The surface this antibody Fv covers on its target, a DUF2283 domain-containing protein from Cyanobacteriota, combines strands bearing hydrophobic and acidic side chains with a loop rich in proline and serine.

Target sequence: MAVVEESLDYLKFVPLLQDLPKRPFLLLYDAEADVLYIDFHNPPISSDDTELTDDDVVIRYGENDEVVGLTVLHAGDRPLPKLA

Starting design: VH: QVELVQSGAEVKKPGESLKISCKGSGYGKSVLYIGWVRQAPGKGLEWMGIILVQKSVIRYSPSFQGQVTISADKSISTAYLQWSSLKASDTAMYYCARANLTGYLYYLDYWGQGTLVTVSS VL: DIALTQPASVSGSPGQSITISCTGTSSDIGGYSYVSWYQQHPGKAPKLMIYEDSKRPSGVSNRFSGSKSGNTASLTISGLQAEDEADYYCSSTGGSFFTGVFGGGTKLTVL

A model of the two together, with the target as the first chain:
């Protein structure tokens, strides 16, 4: 029962999904490091190159400059997006 | 081509402090993740932790949390492994390695030459 | 505190094929994880041989192959040669710890 209640807490982000690109993604949050991993393939694929943005996001590029994932640093410090 | 160069071997006594280094080059504008790996004499490899050098984002293996300090100086592309008070059981070869990430998954594709740390009375 | 299980040693003759196993659990090898394999000759740093379960880095002989089924990963070396004599470690990064875990290592002897 306690595990079920904790699992339902993930519903808090459901309203944010409507404005995202229509493609599958995987999320993993490392609370100890405050890093969110977003991957656009299942299973995730390796990157050939990376770019660290001024906003503390590592863009991970696969073959042919495909964005295969994002590594979001300081994820918990980010402002909540405006919901439409 | 990524290259990792570690500081030289150390001979220390119990209770002394130590900081060893791992300098990376050849990664261009990409991020540099450095993992530290311990190998006690005649033993296997053990994960110690990983750091994103540019932002000092650190993750320790549970076995090493609180036992060592991992840090970095991004201005010189260098990661560090540090002990405040060495024990004889810290005698080991210490490798640094570049982690290539597949999301939160990674593998160690370039390795430093190792730093032998000997702690004896 | 998850340890990956490898045999302590394996042996084979030149030209034979051998397989080194790496067994974990559904939370490390059997789950959302990738296994990598490292070769270490005496006195040398480890070298990446296999990543993402079955991929070979550039410069690694196609005699080395990796696979994974259930909770077990395998490294297969075909056409054994004397220089293949080394220690071999598996590693998984898909467990509850983002730093990964190594297997205990396997000493390969070529007889």
């Amino acid at each position: 029962m306690a595990v079920v209640e904790e699992s339902l807490d993930y519903l808090k982000f459901v309203p944010l999904l409507q404005d995202l690109p229509k493609r599958p993604f995987l999320l993993l949050y490392d609370a100890e490091a405050d890093v969110l991993y977003i991957d656009f393939h299942n299973p995730p694929i390796s990157s050939d190159d990376t770019e660290l943005t001024d906003d503390d996001v590592v863009i991970r590029y696969g073959e042919n400059d495909e964005v295969v994932g994002l590594t979001v640093l300081h994820a918990g410090d980010r402002p909540l997006p405006k919901l439409a | 081509q990524v290259e990792l160069v570690q500081s030289g071997a150390e001979v220390k006594k119990p209770g002394e402090s130590l900081k060893i280094s791992c300098k990376g080059s050849g990664y261009g504008k990409s991020v540099l993740y450095i993992g530290w790996v311990r190998q006690a004499p005649g033993k296997g490899l053990e994960w110690m932790g990983i750091i994103l050098v540019q932002k000092s984002v650190i993750r320790y293996s549970p076995s090493f949390q609180g036992q060592v300090t991992i840090s970095a100086d991004k201005s010189i592309s260098t990661a560090y492994l540090q002990w405040s008070s060495l024990k004889a059981s810290d005698t080991a070869m210490y490798y640094c390695a570049r982690a290539n990430l597949t999301g939160y998954l990674y593998y160690l594709d370039y390795w430093g030459q190792g730093t032998l740390v000997t702690v004896s009375s | 505190d998850i340890a990956l299980t490898q045999p302590a040693s394996v042996s084979g003759s030149p030209g034979q094929s051998i397989t080194i196993s790496c067994t974990g659990t559904s939370s490390d090898i059997g789950g959302y994880s990738y296994v990598s394999w490292y070769q270490q000759h005496p006195g040398k740093a480890p070298k990446l041989m296999i990543y993402e379960d079955s991929k070979r880095p550039s410069g690694v002989s196609n005699r080395f192959s990796g696979s994974k089924s259930g909770n077990t990963a395998s490294l297969t070396i075909s056409g054994l040669q004397a220089e293949d004599e080394a220690d071999y470690y598996c590693s998984s990064t898909g467990g509850s710890f983002f730093t990964g875990v190594f297997g205990g290592g396997t000493k390969l002897t070529v007889l």

Every structure and outcome here is a prediction, with no experimental measurement behind it. Binder residues carry H: or L: for the heavy or light chain, target residues have no prefix, and numbering is sequential along each chain.

The first trial pairs H:N100Q with L:F98N and seems to do nothing to predicted binding. Either amide at H:100, in CDR-H3, only grazes Ser47. In CDR-L3, L:Phe98 rests against Asp30, whereas asparagine just brushes Asp30 and Tyr37. The starting design remains the running best.

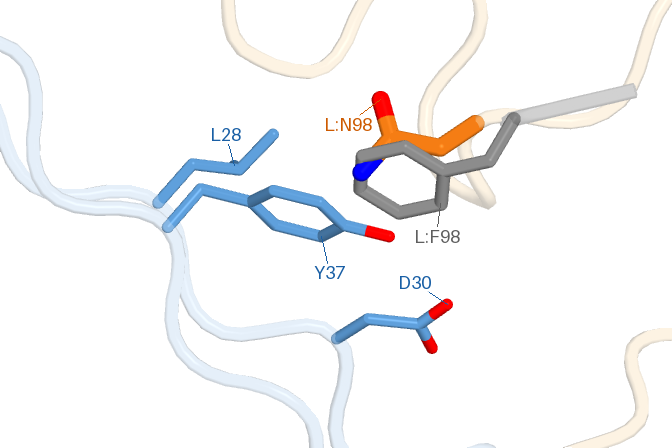
L:F98N beside Leu28, Asp30 and Tyr37, with the old side chain gray, the new one orange and target residues blue. Each close-up shows one of several predicted models, with close polar atoms joined by dashes; the discussion ignores those that don't recur across predictions.

With H:N100V, predicted binding goes up. Where asparagine hardly reaches Ser47, valine settles against both Ser47 and Asp48, suggesting that a compact, branched side chain fits this loop despite its polarity. L:Phe97 also gains contact with Tyr37, while L:Glu52 loses a hydrogen bond to the Ser46 backbone. The mutation is kept.

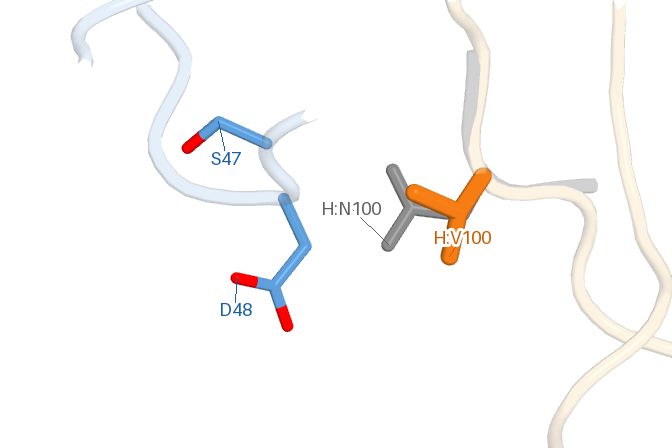
H:N100V beside Ser47 and Asp48.

Given L:F97P, the Fv is expected to bind about as before. The CDR-L3 phenylalanine lies across Leu28, Tyr29, Asp30 and Tyr37, and proline keeps none of these contacts. An extensive aromatic contact can apparently be dispensable. The running best is unchanged.

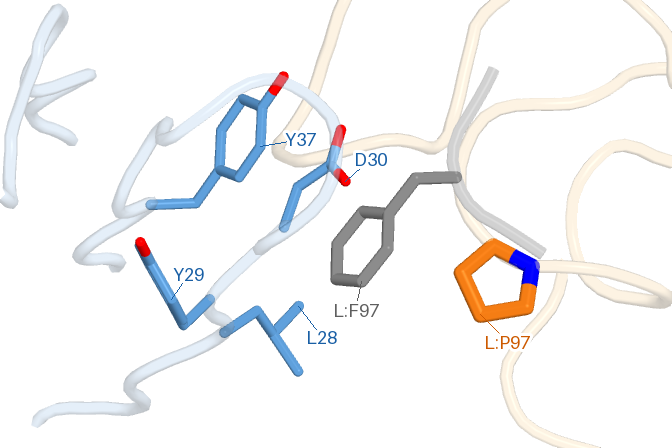
L:F97P with Leu28, Tyr29, Asp30 and Tyr37.

For L:E52K with L:F97R, the model expects binding to fall. Beforehand, L:Glu52 in CDR-L2 hydrogen-bonds to Ser46 and L:Phe97 covers the patch around Leu28. Lysine cannot accept a hydrogen bond as glutamate does, but the mutant cannot be placed reliably on the target, so the cause is uncertain. Both mutations are dropped.

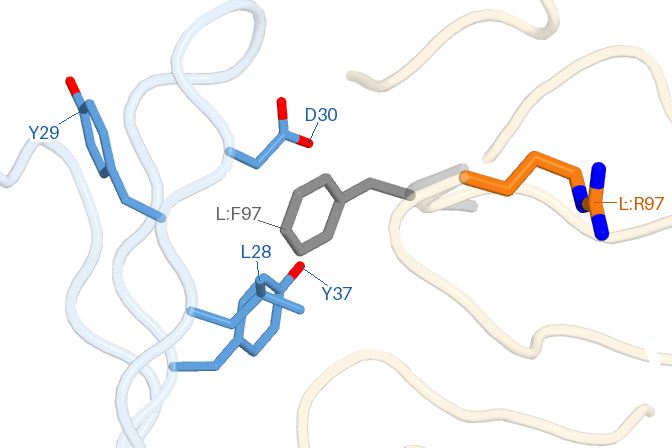
L:F97R with Leu28, Tyr29, Asp30 and Tyr37.

Next come H:T102A and L:F97N, and the predicted outcome is a large gain of affinity. In CDR-H3, alanine retains threonine's contacts with Pro44, Ile45 and Ser46, while L:Asn97 gives up the phenylalanine's contacts. Nearby, H:Leu101 gains a backbone-to-backbone hydrogen bond with Ser47, and L:Tyr34 closes against Pro43 and Pro44. Smaller side chains may let the target loop seat better, though neither mutation can be credited alone. Both are carried forward.

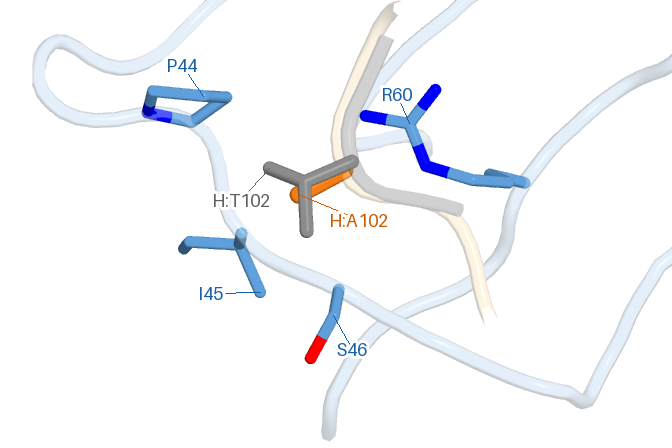
H:T102A with Pro44, Ile45, Ser46 and Arg60.

The computed consequence of H:L101M with H:Y104V is strengthened binding. Methionine preserves the hydrogen bonds from the H:101 backbone to Ser47 and Arg60. Valine keeps tyrosine's contact with Tyr37 but not Leu28. Elsewhere, L:Tyr32 reaches Leu26 and H:Ala102 leaves Ile45. These exchanges do not clearly explain the gain, but both mutations join the running best.

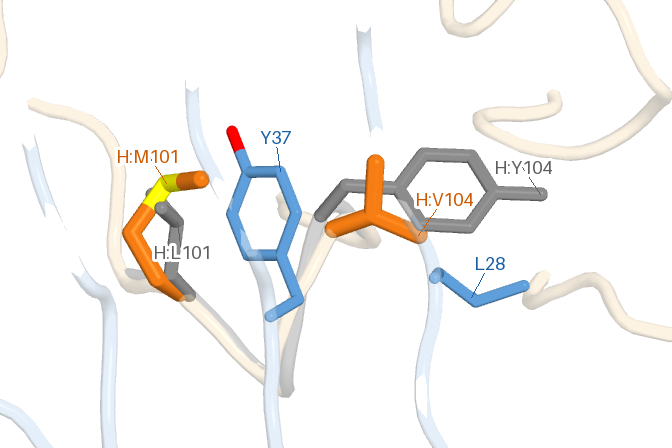
H:L101M and H:Y104V with Leu28 and Tyr37.

Combining L:Y32V and L:E52T seems to hurt predicted binding. L:Tyr32, in CDR-L1, spans Leu26, Leu28 and Pro44, while valine makes no lasting contact. Threonine at L:52 loses the hydrogen bond to Ser46, although H:Tyr107 picks one up. Both replacements are probably too short for their partners, and neither is kept.

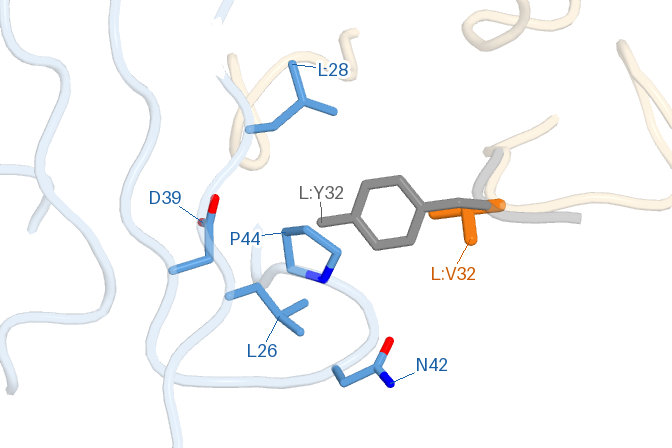
L:Y32V with Leu26, Leu28 and Pro44.

With H:M101Q, modelled binding goes down. The backbone bond to Ser47 survives, but the one to Arg60 disappears, as do the H:Arg98 salt bridge to Asp48 and the H:Val100 contact with Ser47. A nonpolar side chain here may help position CDR-H3, even though the backbone makes the contacts. Methionine stays.

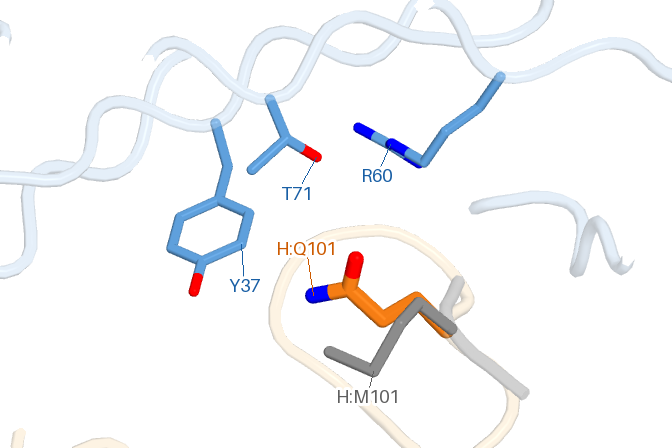
H:M101Q with Tyr37, Arg60 and Thr71.

Carrying H:L52Y and H:V104Y, the Fv is expected to bind far less readily. In CDR-H2, tyrosine keeps leucine's contact with Leu73 and adds the target's Leu52 and Val58, while H:Tyr104 regains Leu28. However, H:Val31 and H:Gln54 both lose the target's Leu52, and H:Ser30 no longer rests on Thr50. The added bulk may displace its neighbours. The pair is discarded.

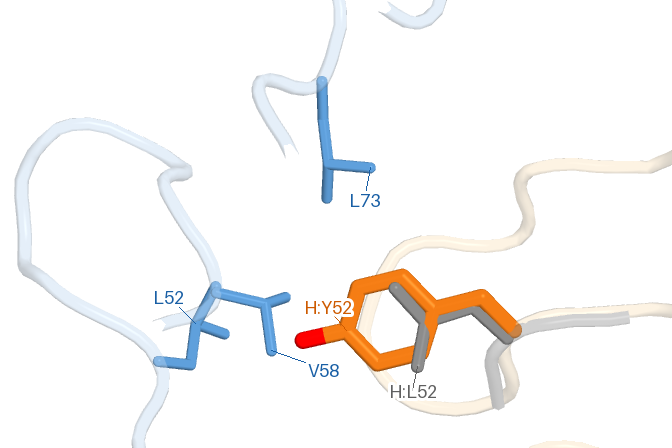
H:L52Y with the target's Leu52, Val58 and Leu73.

For H:V31D with H:V57A, the model expects binding to fall sharply. In the running best, H:Val31 of CDR-H1 sits on the target's Leu52 and Val58, its backbone bonded to Thr50, and H:Val57 of CDR-H2 touches Leu73. The mutant yields no trustworthy binding geometry. Burying a charge while trimming a hydrophobic contact is plausibly costly, and both valines stay.

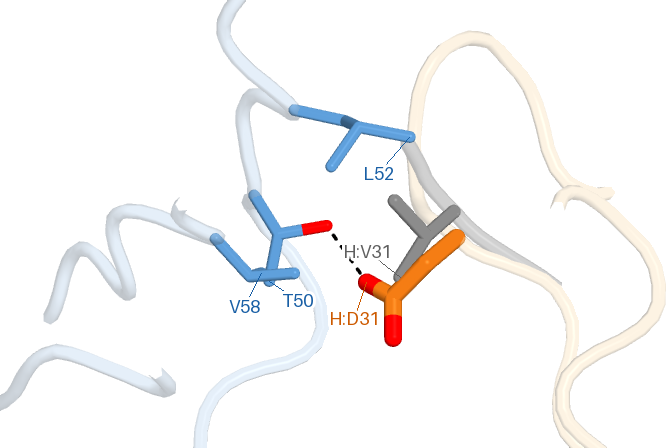
H:V31D with the target's Thr50, Leu52 and Val58.

The predicted outcome of H:S30N is essentially no change in affinity. This CDR-H1 serine hydrogen-bonds to the backbones of Asp48 and Thr50, and asparagine keeps only the Thr50 bond. H:Val31 shifts its packing from the target's Leu52 to Thr50, perhaps compensating. The running best retains serine.

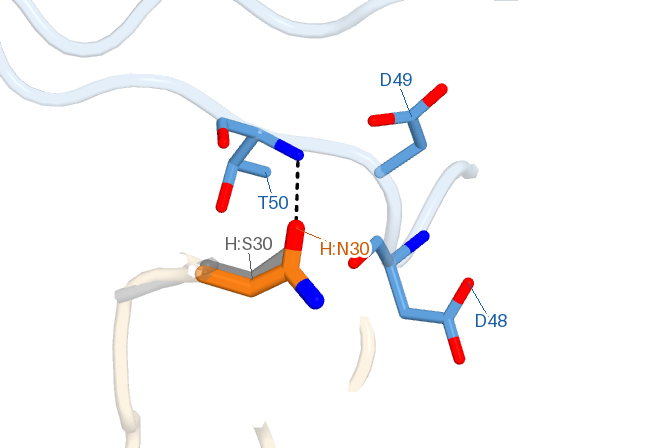
H:S30N with Asp48, Asp49 and Thr50.

The modelled consequence of H:V100M is weakened binding. Methionine still touches Ser47 and Asp48, but H:Arg98 loses its salt bridge and H:Met101 its backbone bond to Ser47. The longer side chain may disturb the close fit between the loops that valine allows. Valine is retained.

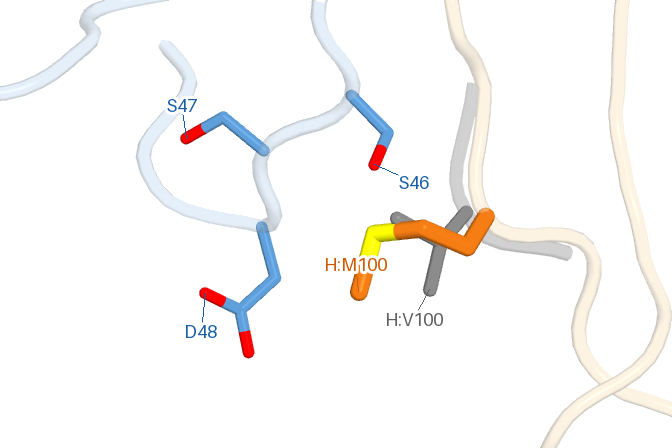
H:V100M with Ser46, Ser47 and Asp48.

Together, H:R98N and L:Y34W seem to hurt predicted binding greatly. At the base of CDR-H3, asparagine lacks the charge and reach of arginine, and the salt bridge to Asp48 vanishes. In CDR-L1, tryptophan lies against Pro44 and Ser46 but forfeits tyrosine's Pro43 contact and its hydrogen bond to the Pro44 backbone. Either mutation could be responsible, and neither is kept.

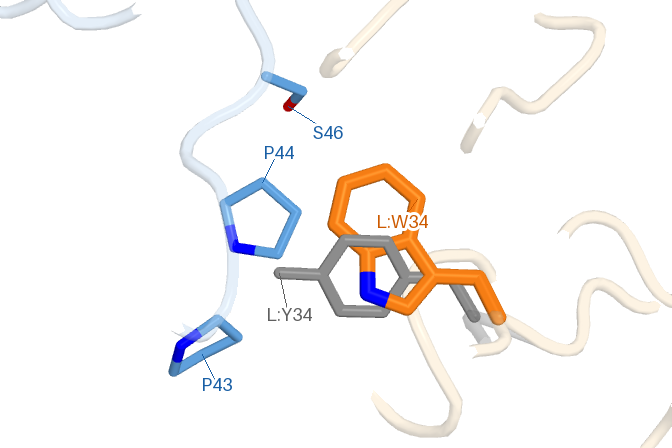
L:Y34W with Pro43, Pro44 and Ser46.

With H:V104M, computed binding stays about level. Methionine adds Leu28 to valine's contact with Tyr37, while L:Tyr34 loses its packing against Pro44. The gain and loss may cancel, and the running best keeps valine.

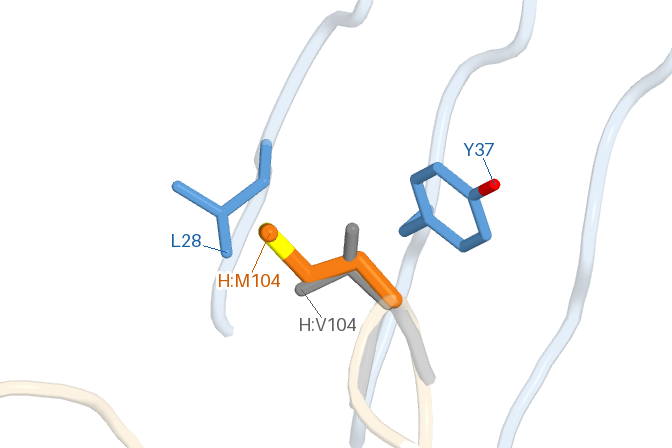
H:V104M with Leu28 and Tyr37.

Given H:R98Q and L:Y34E, the Fv is predicted to bind much less readily. Neutral glutamine loses hold of Asp48. Glutamate only skims Pro44, having neither a ring to lay against the prolines nor a hydroxyl to donate to the backbone, and L:Tyr32 also loses Leu26. Again the two effects cannot be separated, and both mutations are dropped.

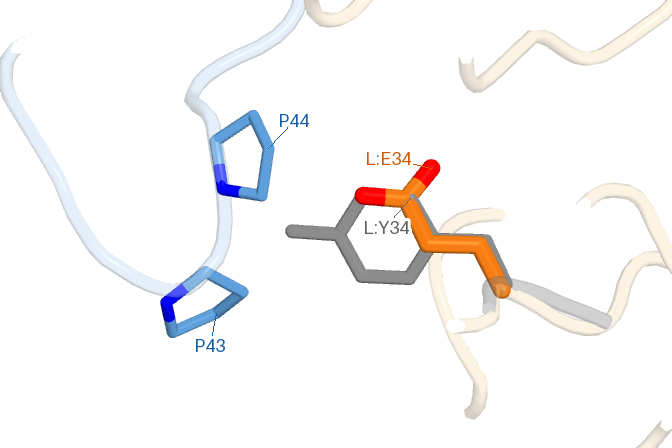
L:Y34E with Pro43 and Pro44.

For H:Y33M with H:G103Y, the model expects binding to fall steeply. In CDR-H1, methionine loses tyrosine's faint contacts with Val58 and Thr71. In CDR-H3, glycine only grazes Tyr37, Asp39 and Arg60, whereas tyrosine presses against Leu26, Leu27, Leu28, Tyr37, Asp39 and Pro44 and hydrogen-bonds to the Leu27 and Leu28 backbones. Yet H:Met101 loses Arg60, H:Ala102 loses Pro44 and H:Val31 loses the target's Leu52, so the new ring may act as a wedge. Neither mutation is adopted.

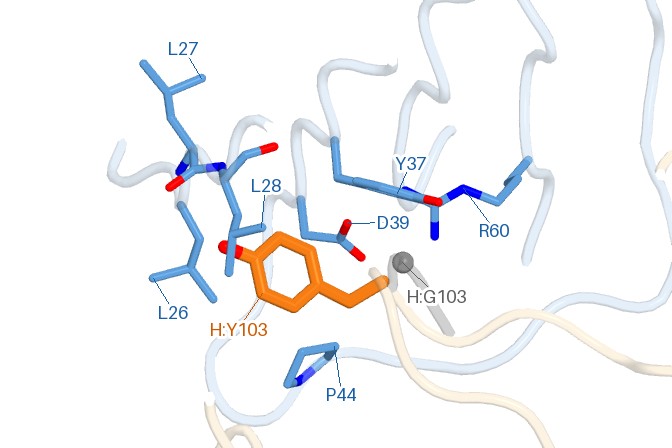
H:G103Y with Leu26, Leu27, Leu28, Tyr37, Asp39, Pro44 and Arg60.

The best design overall carries H:N100V, H:L101M, H:T102A, H:Y104V and L:F97N. Its interface is confidently modelled, and it is predicted to bind far better than the starting design.

Final design: VH: QVELVQSGAEVKKPGESLKISCKGSGYGKSVLYIGWVRQAPGKGLEWMGIILVQKSVIRYSPSFQGQVTISADKSISTAYLQWSSLKASDTAMYYCARAVMAGVLYYLDYWGQGTLVTVSS VL: DIALTQPASVSGSPGQSITISCTGTSSDIGGYSYVSWYQQHPGKAPKLMIYEDSKRPSGVSNRFSGSKSGNTASLTISGLQAEDEADYYCSSTGGSNFTGVFGGGTKLTVL

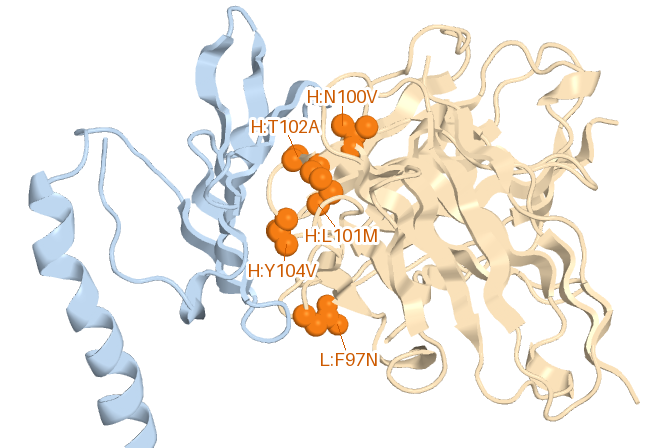
The whole final complex, with the target pale blue, the binder pale orange and the side chains that differ from the start as orange spheres.

Against this target, the predictions favor a CDR-H3 fitted closely to the loop from Pro44 to Asp48. That means compact valine at H:100 and nonpolar methionine rather than glutamine at H:101, whose backbone bonds to Ser47 and Arg60. Small residues at H:102 and H:103 accompany the best results, H:104 accepts valine or methionine, and L:97 needs no aromatic ring.

Around this core, on the evidence of paired mutations, they favor keeping the positive charge of H:Arg98 opposite Asp48, the rings of L:Tyr32 and L:Tyr34 against Pro44 and its surroundings, and the hydrogen bond from L:Glu52 to Ser46. Modest aliphatic side chains at H:31, H:52 and H:57 suit the target's Leu52, Val58 and Leu73. The predictions argue against placing charge on that hydrophobic patch, shortening side chains that just reach their partners, or adding bulk that wins new contacts at the expense of neighbouring ones.